# Swapping residues in a nanobody against ORF139

The nanobody covered a patch of ORF139 where helices, strands and loops met, mixing hydrophobic and aromatic side chains with many acidic ones. All structures here were generated by a model, and every effect on binding was computed from them rather than measured.

Target sequence: MERLDRDKALEILNKTSIVLQNQEDFNVSEVRDVYGAKCVTIGYDTEDYFLIYDNNKLTLNSKPNDSGFDNTVTVNSFEDILNTIGEED

Starting nanobody: QVQLQESGGGLVQPGGSLRLSCAASGSGFLILAMGWYRQAPGKQREQVATIRGHHNTDYADSVKGRFTISRDNAKNTVYLQMNSLKPEDTAVYYCNAAYLTVEGLNLTSWGQGTQVTVSS

Computed backbone of the complex, before any changes:
């Protein structure tokens, strides 16, 4: 598992929020503090994604359940985020 | 850069069917929409069918009920099922993709086209 520096993670979170907010296809939040973690929520197509930085790891999460998420992908760049969204069925 | 490759065109009799495919290749982008446009000799290129995401489809009035667009995101491939073909459907069919780059740019790519001929 890959650890990600906090300043780099915030850079990715901010870029994701700003770039996707400019796209009419997305419904995207500002960067928020949620229970001590940094989060951006991303609505796209029929799915909601939760980009979360916690415990030195940035993950793109979807399909929430009672204890977390059915889908979780570790990401290290905006490119990883776009590729993950594009491969979602 | 997104590269598009069409296939499935050909010659068919009126009332027949064809299935067009368009595969997108490359990395570092998110395809937001794909679609099919056509151009007959002496006419302007026109939209035939588009799909945004998995389910947001739009069709030209002239093809509604006869053509169906679908998308396989795992393969970045769009399909056009063309049923009940008419001579008026004769054209070069072009695949199109609108995509978001890692730089945050909205760009468009076009295929080279595939000929569909419906002869009576």
């Amino acid at each position: 598992m890959e650890r990600l520096d906090r300043d780099k993670a915030l850079e990715i979170l901010n870029k994701t929020s700003i770039v996707l907010q400019n796209q009419e296809d997305f419904n995207v939040s500002e960067v928020r503090d949620v229970y001590g973690a940094k989060c951006v929520t991303i609505g796209y197509d029929t799915e909601d994604y939760f980009l979360i930085y916690d415990n030195n790891k940035l993950t793109l999460n979807s399909k929430p359940n009672d204890s977390g998420f059915d889908n979780t992908v570790t990401v290290n760049s905006f490119e990883d985020i776009l590729n993950t969204i594009g491969e979602e069925d | 850069q997104v590269q598009l490759q069409e296939s499935g065109g050909g010659l068919v009799q009126p009332g027949g069917s064809l299935r067009l495919s368009c595969a997108a290749s490359g990395s570092g982008f998110l395809i937001l929409a794909m679609g099919w446009y056509r151009q007959a000799p002496g006419k302007q290129r026109e939209q035939v069918a588009t799909i945004r995401g998995h389910h947001n489809t739009d069709y030209a009035d002239s093809v509604k009920g006869r053509f169906t667009i679908s998308r396989d995101n795992a393969k970045n491939t769009v399909y056009l099922q063309m049923n009940s073909l008419k001579p008026e459907d004769t054209a070069v069919y072009y695949c199109n993709a609108a995509y978001l780059t890692v730089e945050g740019l909205n760009l468009t790519s076009w295929g080279q086209g595939t000929q569909v001929t419906v002869s009576s």

Residues are numbered sequentially along each chain, without an antibody numbering scheme. Each candidate was compared with the parent sequence, meaning the best design up to that point.

## Leu105→Glu

Leu105→Glu in CDR3 made the nanobody more likely to bind, by the model, and this candidate became the parent sequence. Neither leucine nor glutamate kept a steady contact with the target, so the contacts did not explain the gain.

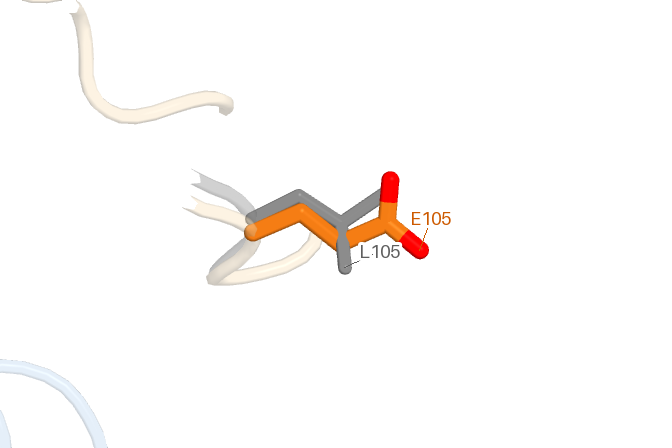
Leu105→Glu, with the old side chain gray and the new one orange; target residues, blue in these close-ups, are too distant to appear here. Only one of the repeated predictions is pictured each time, with dashes for its possible hydrogen bonds; only those that persist from model to model count as bonds in the text.

## Gly28→Asn

Gly28→Asn in CDR1 lowered the predicted likelihood of binding and was discarded. Glycine had only grazed the target's Glu79 and Asn83, while asparagine rested against Glu79. The added contact may not have been worth giving up glycine's small size or backbone freedom beside this helix.

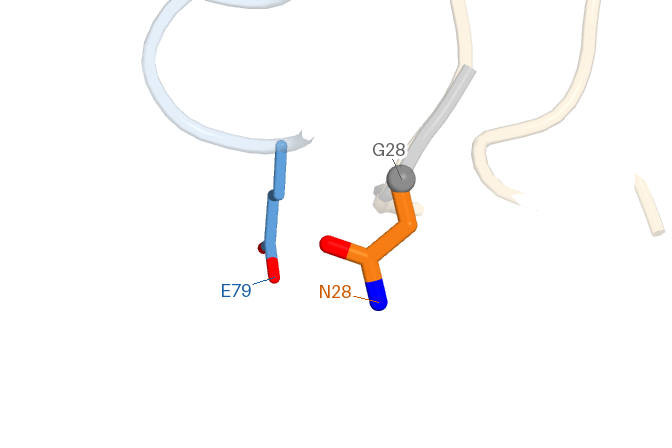
Gly28→Asn beside target Glu79.

## His55→Leu

With His55→Leu in CDR2, the candidate was about as likely to bind in the model, so histidine stayed. Both side chains merely brushed target Thr46. Elsewhere, the backbone of binder Gly28 gained a hydrogen bond to target Asn83 and binder Leu32 met target Phe26, while binder Arg52 stopped packing against target Asp25. These shifts brought no clear net benefit.

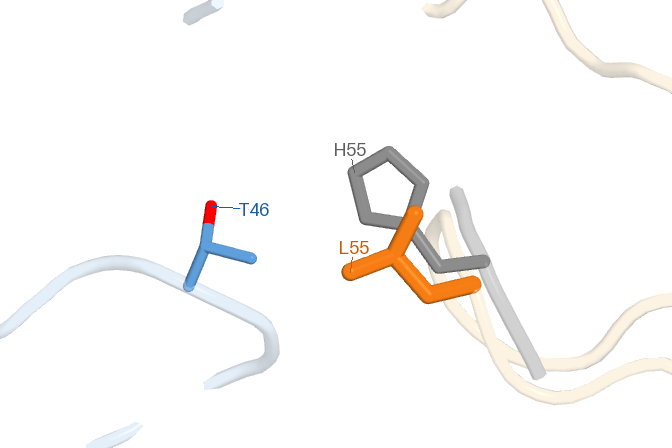
His55→Leu next to target Thr46.

## Arg52→Ile

Arg52→Ile in CDR2 left the nanobody far less likely to bind, by the model, and was dropped. Arginine had lain against target Asp25 and formed a salt bridge with it. With isoleucine, the nanobody could not be placed reliably, plausibly because a short, uncharged side chain offered that carboxylate no partner.

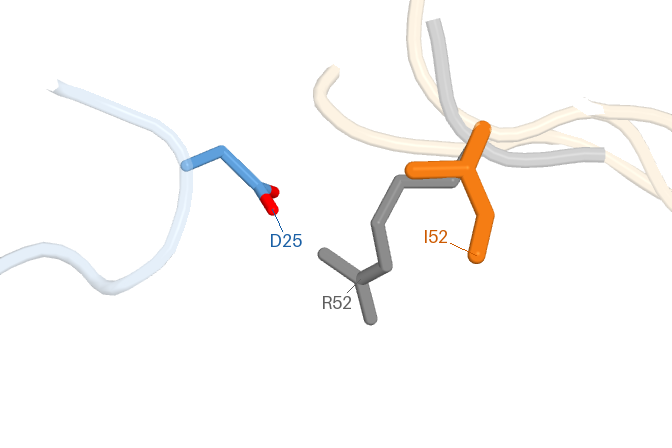
Arg52→Ile with target Asp25.

## Asn106→Pro

The model judged Asn106→Pro in CDR3 far less likely to bind, and the parent sequence stood. Asparagine had hydrogen-bonded to target Gln23, whereas the proline candidate had no dependable pose. Proline lacks a polar side chain and restricts the backbone, and either feature could have unsettled the loop.

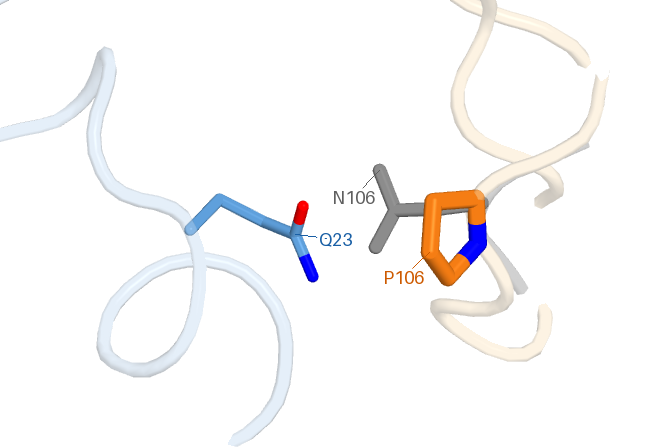
Asn106→Pro with target Gln23.

## Leu30→Phe

Leu30→Phe in CDR1 left the predicted likelihood of binding about the same and was not kept. Leucine had nestled against the target's hydrophobic Phe26, Tyr44, Leu82 and Ile85, and phenylalanine reached Gly86 as well. Binder Leu100 gained contact with target Val19, but binder Leu32 lost target Tyr44 and binder His54 lost its backbone hydrogen bond to target Asp45. The ring seemed to fit at some cost to its neighbours.

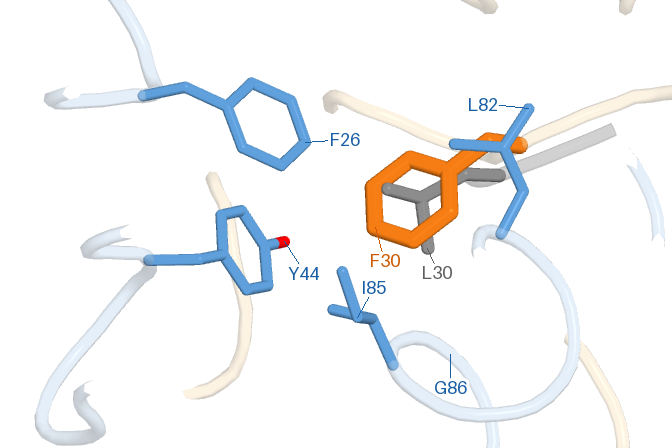
Leu30→Phe among target Phe26, Tyr44, Leu82, Ile85 and Gly86.

## His54→Arg

His54→Arg in CDR2 made binding more likely, by the model, and joined Glu105 in the parent sequence. Histidine had touched target Asp89 and hydrogen-bonded to that residue's backbone, while its own backbone bonded to target Asp45. Arginine kept the Asp45 bond and added packing and a salt bridge there. It also hydrogen-bonded to the target's Tyr49 and to the backbone of Ile85 and Glu88.

Arginine's reach and many hydrogen-bond donors probably suited this oxygen-rich site. Elsewhere, the backbone of binder Gly28 bonded to target Glu79 and binder Asn73 to the backbone of target Glu88, though binder Arg52 lost its packing against target Asp25.

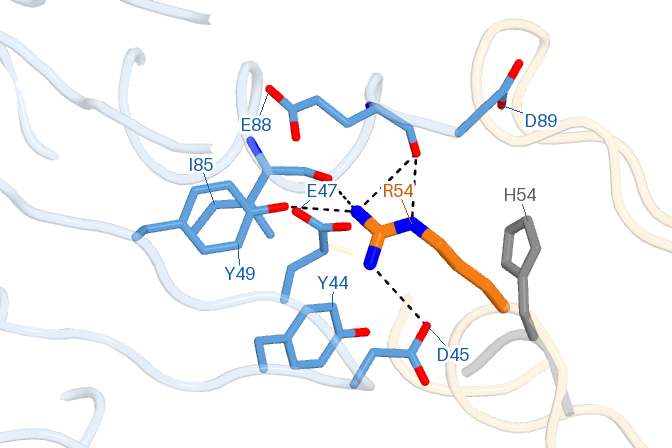
His54→Arg with target Tyr44, Asp45, Glu47, Tyr49, Ile85, Glu88 and Asp89.

## Gly28→Arg

The Gly28→Arg candidate was less likely to bind in the model and was set aside. Arginine leaned on target Glu79 and formed a salt bridge, replacing glycine's backbone hydrogen bond to that residue. As with asparagine, more side-chain contact did not help, suggesting that the loop preferred a glycine backbone here.

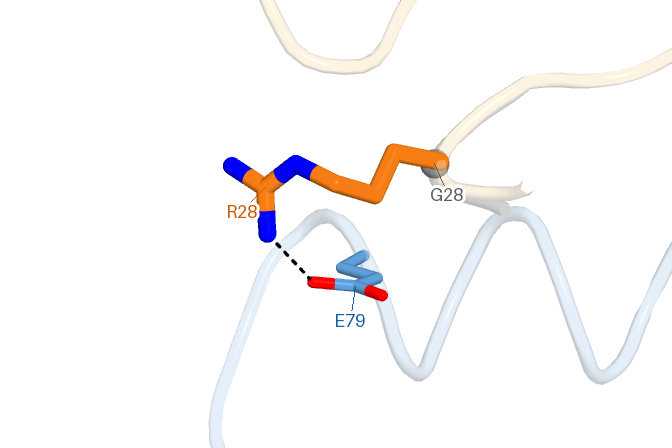
Gly28→Arg beside target Glu79.

## Leu30→Met

Leu30→Met made the nanobody far more likely to bind, by the model, and was carried forward. In this parent sequence, leucine had contacted the target's Phe26, Leu82 and Ile85, and methionine added Tyr44 and Gly86. In the binder's framework, Asn73 settled against target Glu87 and Ala74 formed a backbone-to-backbone hydrogen bond with it, although binder Arg54 lost its salt bridge to target Asp45.

Phenylalanine had reached the same target residues without a gain, so coverage alone was no explanation. Methionine's flexible, unbranched chain may have fitted more comfortably, but the comparison was imperfect because phenylalanine had been tried before Arg54 was present.

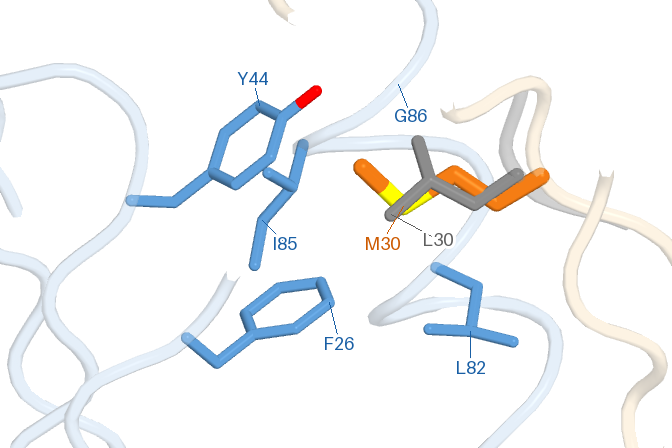
Leu30→Met among target Phe26, Tyr44, Leu82, Ile85 and Gly86.

## Ala98→Arg

After Ala98→Arg in CDR3, modelled binding was about as likely as before, and alanine was retained. Alanine had made no lasting target contact. Arginine formed a salt bridge with target Asp25, but binder Arg52 lost its own, so the swap apparently just exchanged partners. The backbone bond between binder Ala74 and target Glu87 also disappeared.

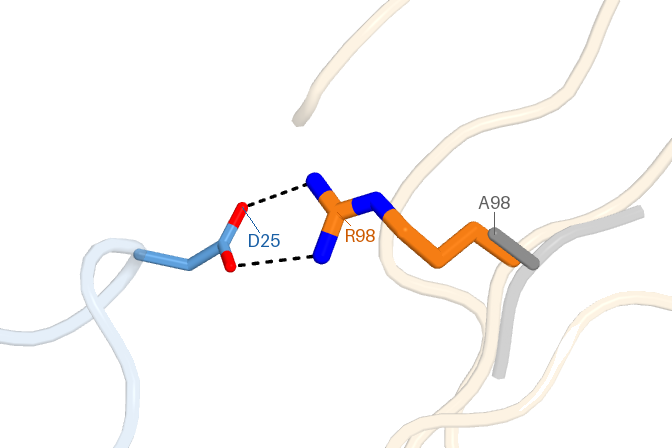
Ala98→Arg with target Asp25.

## Phe29→Gly

Phe29→Gly in CDR1 was predicted to make binding less likely and was not adopted. Either residue only skimmed target Asn83, but neighbouring binder Gly28 lost its backbone hydrogen bond to target Glu79. The phenylalanine may have held the loop in shape despite having little direct role at the interface.

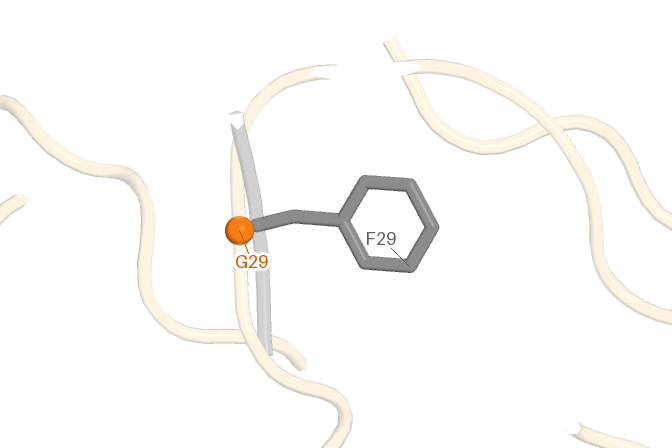
Phe29→Gly, with no target residue near enough to be drawn.

## Gly53→Asn

By the model, Gly53→Asn in CDR2 made binding far less likely, so glycine stayed. Glycine had scarcely reached the target's Tyr44 and Asp45, while asparagine pressed against both. Salt bridges appeared from binder Arg52 to target Glu24 and from binder Arg54 to target Asp45, which also gained a hydrogen bond from binder His55.

However, Arg54 lost its backbone bond to Asp45, and binder Leu32 came off target Asp25. The extra bulk probably pushed the loop out of a closer fit.

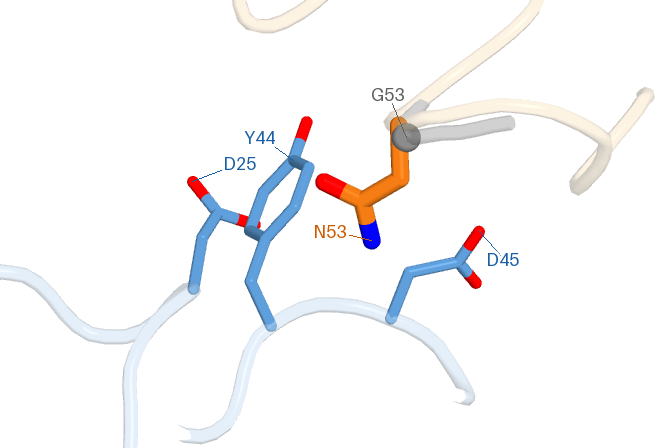
Gly53→Asn with target Asp25, Tyr44 and Asp45.

## Arg54→His

Arg54→His, a return to the starting residue, left the candidate far less likely to bind in the model and was rejected. Histidine hydrogen-bonded to target Asp45 and the Glu88 backbone, and lay against both residues and Asp89. It lacked arginine's packing against target Tyr44 and its bonds to Tyr49 and the Ile85 backbone, and binder Ala74 lost its bond to target Glu87. Since this parent sequence had no salt bridge at position 54, arginine's value seemed to lie largely in reach and hydrogen bonding.

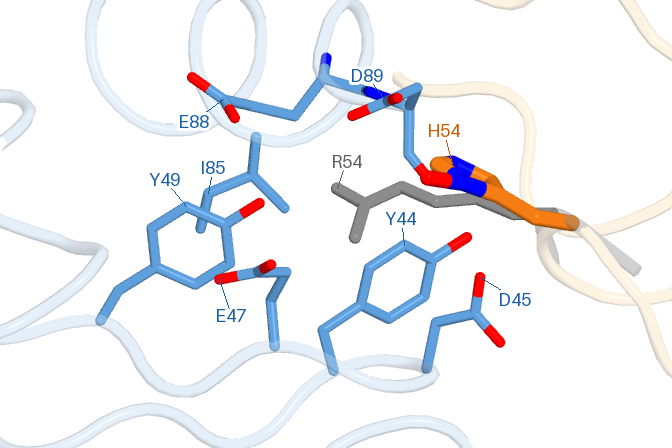
Arg54→His with target Tyr44, Asp45, Glu47, Tyr49, Ile85, Glu88 and Asp89.

## Asn106→Arg

Asn106→Arg reduced the computed likelihood of binding and was discarded. A salt bridge to target Asp25 replaced the hydrogen bond to target Gln23, and the backbone bonds from binder Gly28 to target Glu79 and binder Ala74 to target Glu87 were lost. Together with the proline result, this suggested that a short polar partner for Gln23 suited the position.

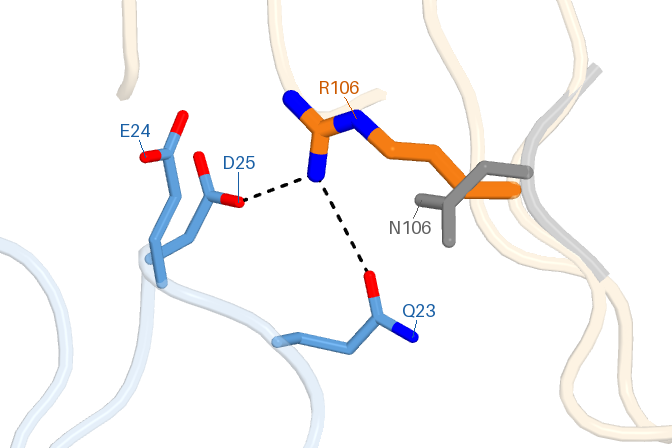
Asn106→Arg near target Gln23, Glu24 and Asp25.

## Gly104→Ser

With Gly104→Ser in CDR3, the nanobody was far less likely to bind, by the model, and the parent sequence was unchanged. Glycine had made only glancing contact with the target's Val19 and Gln23, and serine yielded no trustworthy pose. Such faint contacts did not explain the drop, though the loop may have needed a turn or tight clearance that glycine allowed.

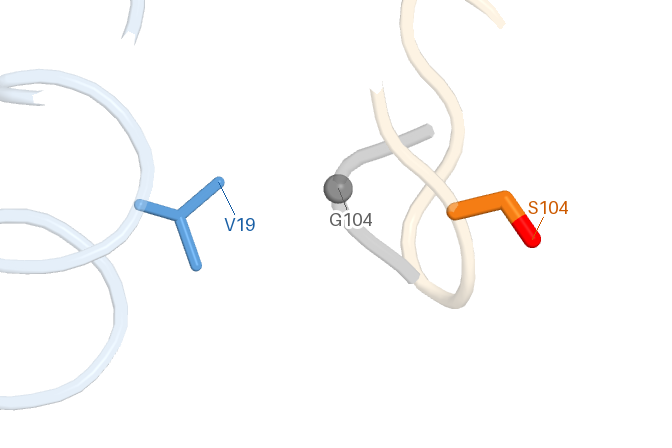
Gly104→Ser near target Val19.

## Leu100→Tyr

Leu100→Tyr in CDR3 made predicted binding far less likely and was dropped. Leucine had rested against target Gln23, but the model found no convincing placement for the tyrosine candidate. The larger, rigid ring may have crowded this part of the interface.

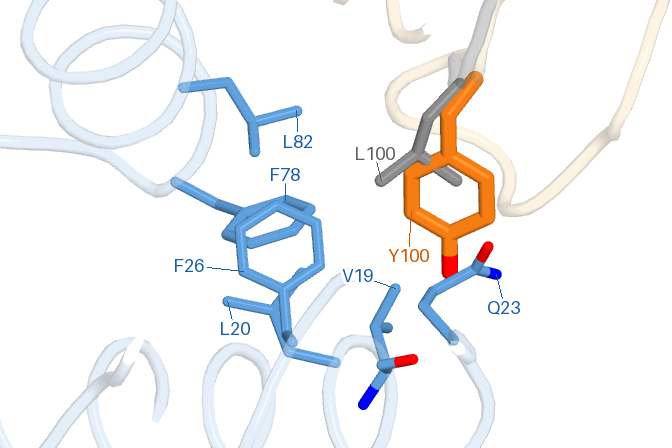
Leu100→Tyr laid onto the parent sequence's pose, with target Val19, Leu20, Gln23, Phe26, Phe78 and Leu82.

## Gly53→Met

The Gly53→Met candidate came out far less likely to bind in the model and was not kept. Methionine bore against the target's Tyr44 and Asp45, which glycine had hardly touched. Binder Arg52 gained a salt bridge to target Glu24, and binder Arg54 met target Glu88 but lost its backbone bond to Asp45. Binder Leu32 and Asn73 lost their packing against target Asp25 and Glu87, respectively. Polar and nonpolar swaps had now caused similar disruption, pointing to a lack of room.

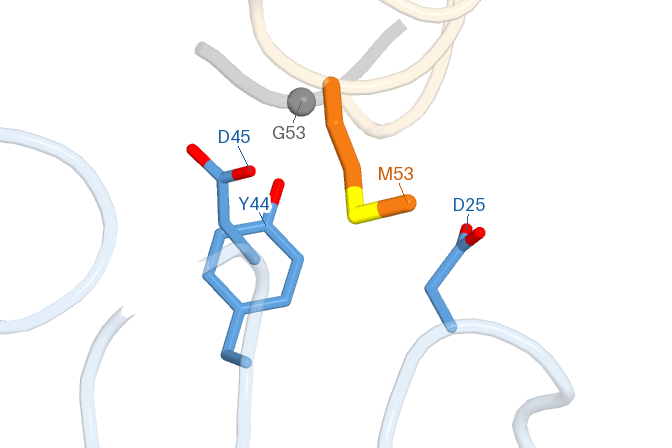
Gly53→Met with target Asp25, Tyr44 and Asp45.

## Leu100→Asp

Leu100→Asp was far less likely to bind, by the model, so leucine remained. Where leucine had packed against target Gln23, aspartate left the complex without a reliable pose. Burying a charge near hydrophobic target residues would be costly, and the tyrosine and aspartate results together suggested that both leucine's size and its nonpolar character mattered.

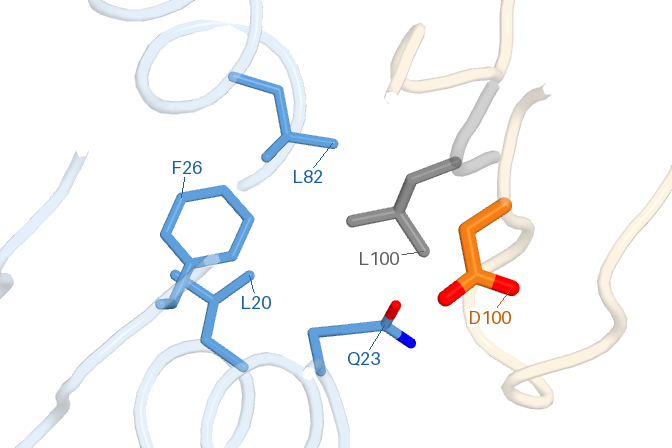
Leu100→Asp laid onto the parent sequence's pose, with target Leu20, Gln23, Phe26 and Leu82.

## Arg54→Gly

Arg54→Gly sharply lowered the predicted likelihood of binding and was rejected. Only the position's backbone hydrogen bond to target Asp45 survived. Gone were the packing against the target's Tyr44 and Asp45 and the bonds to Tyr49, Ile85 and Glu88. Binder Leu32 also lost target Asp25, and binder Ala74 lost target Glu87. As with histidine, the backbone bond apparently could not make up for arginine's side chain.

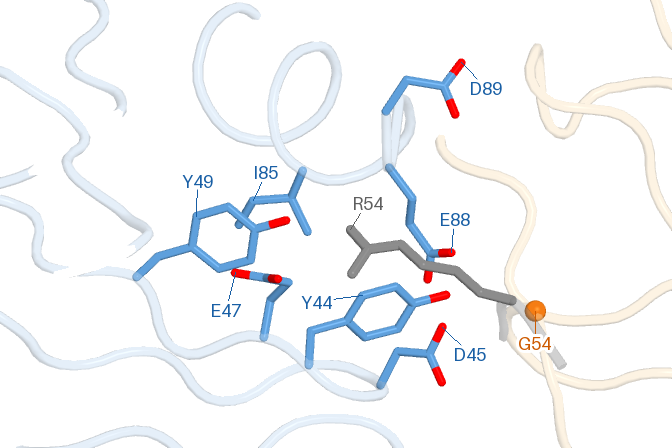
Arg54→Gly with target Tyr44, Asp45, Glu47, Tyr49, Ile85, Glu88 and Asp89.

## Leu30→Met/His54→Arg/Leu105→Glu

The best design overall carried Leu30→Met/His54→Arg/Leu105→Glu. By the model, it was far more likely to bind than the starting nanobody, and its interface was predicted with confidence.

Final sequence: QVQLQESGGGLVQPGGSLRLSCAASGSGFMILAMGWYRQAPGKQREQVATIRGRHNTDYADSVKGRFTISRDNAKNTVYLQMNSLKPEDTAVYYCNAAYLTVEGENLTSWGQGTQVTVSS

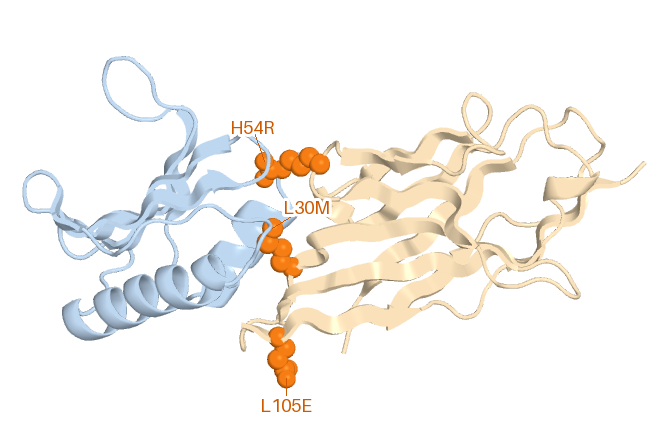
The whole final complex, with ORF139 pale blue, the nanobody pale orange and the side chains that differ from the start as orange spheres.

For ORF139, the predictions favored a flexible hydrophobic methionine at binder position 30, against the target's Phe26, Tyr44, Leu82, Ile85 and Gly86. They favored arginine at binder position 54, bonding to target Tyr49 and the backbone of Ile85 and Glu88, and another at 52 to pair with target Asp25. In CDR3, they preferred nonpolar Leu100 and short, polar Asn106 beside target Gln23, along with Glu105 for reasons the contacts did not reveal. Binder Leu32, Asn73, Ala74 and Val102 also formed part of the interface, but were never swapped.

The predictions argued against adding side chains at binder Gly28, Gly53 and Gly104, removing the ring of Phe29, or putting a bulky aromatic or an acid at position 100. Although the target surface was acidic, they gave no reward for a new salt bridge that displaced an existing one, and favored keeping the close packing and backbone hydrogen bonds intact.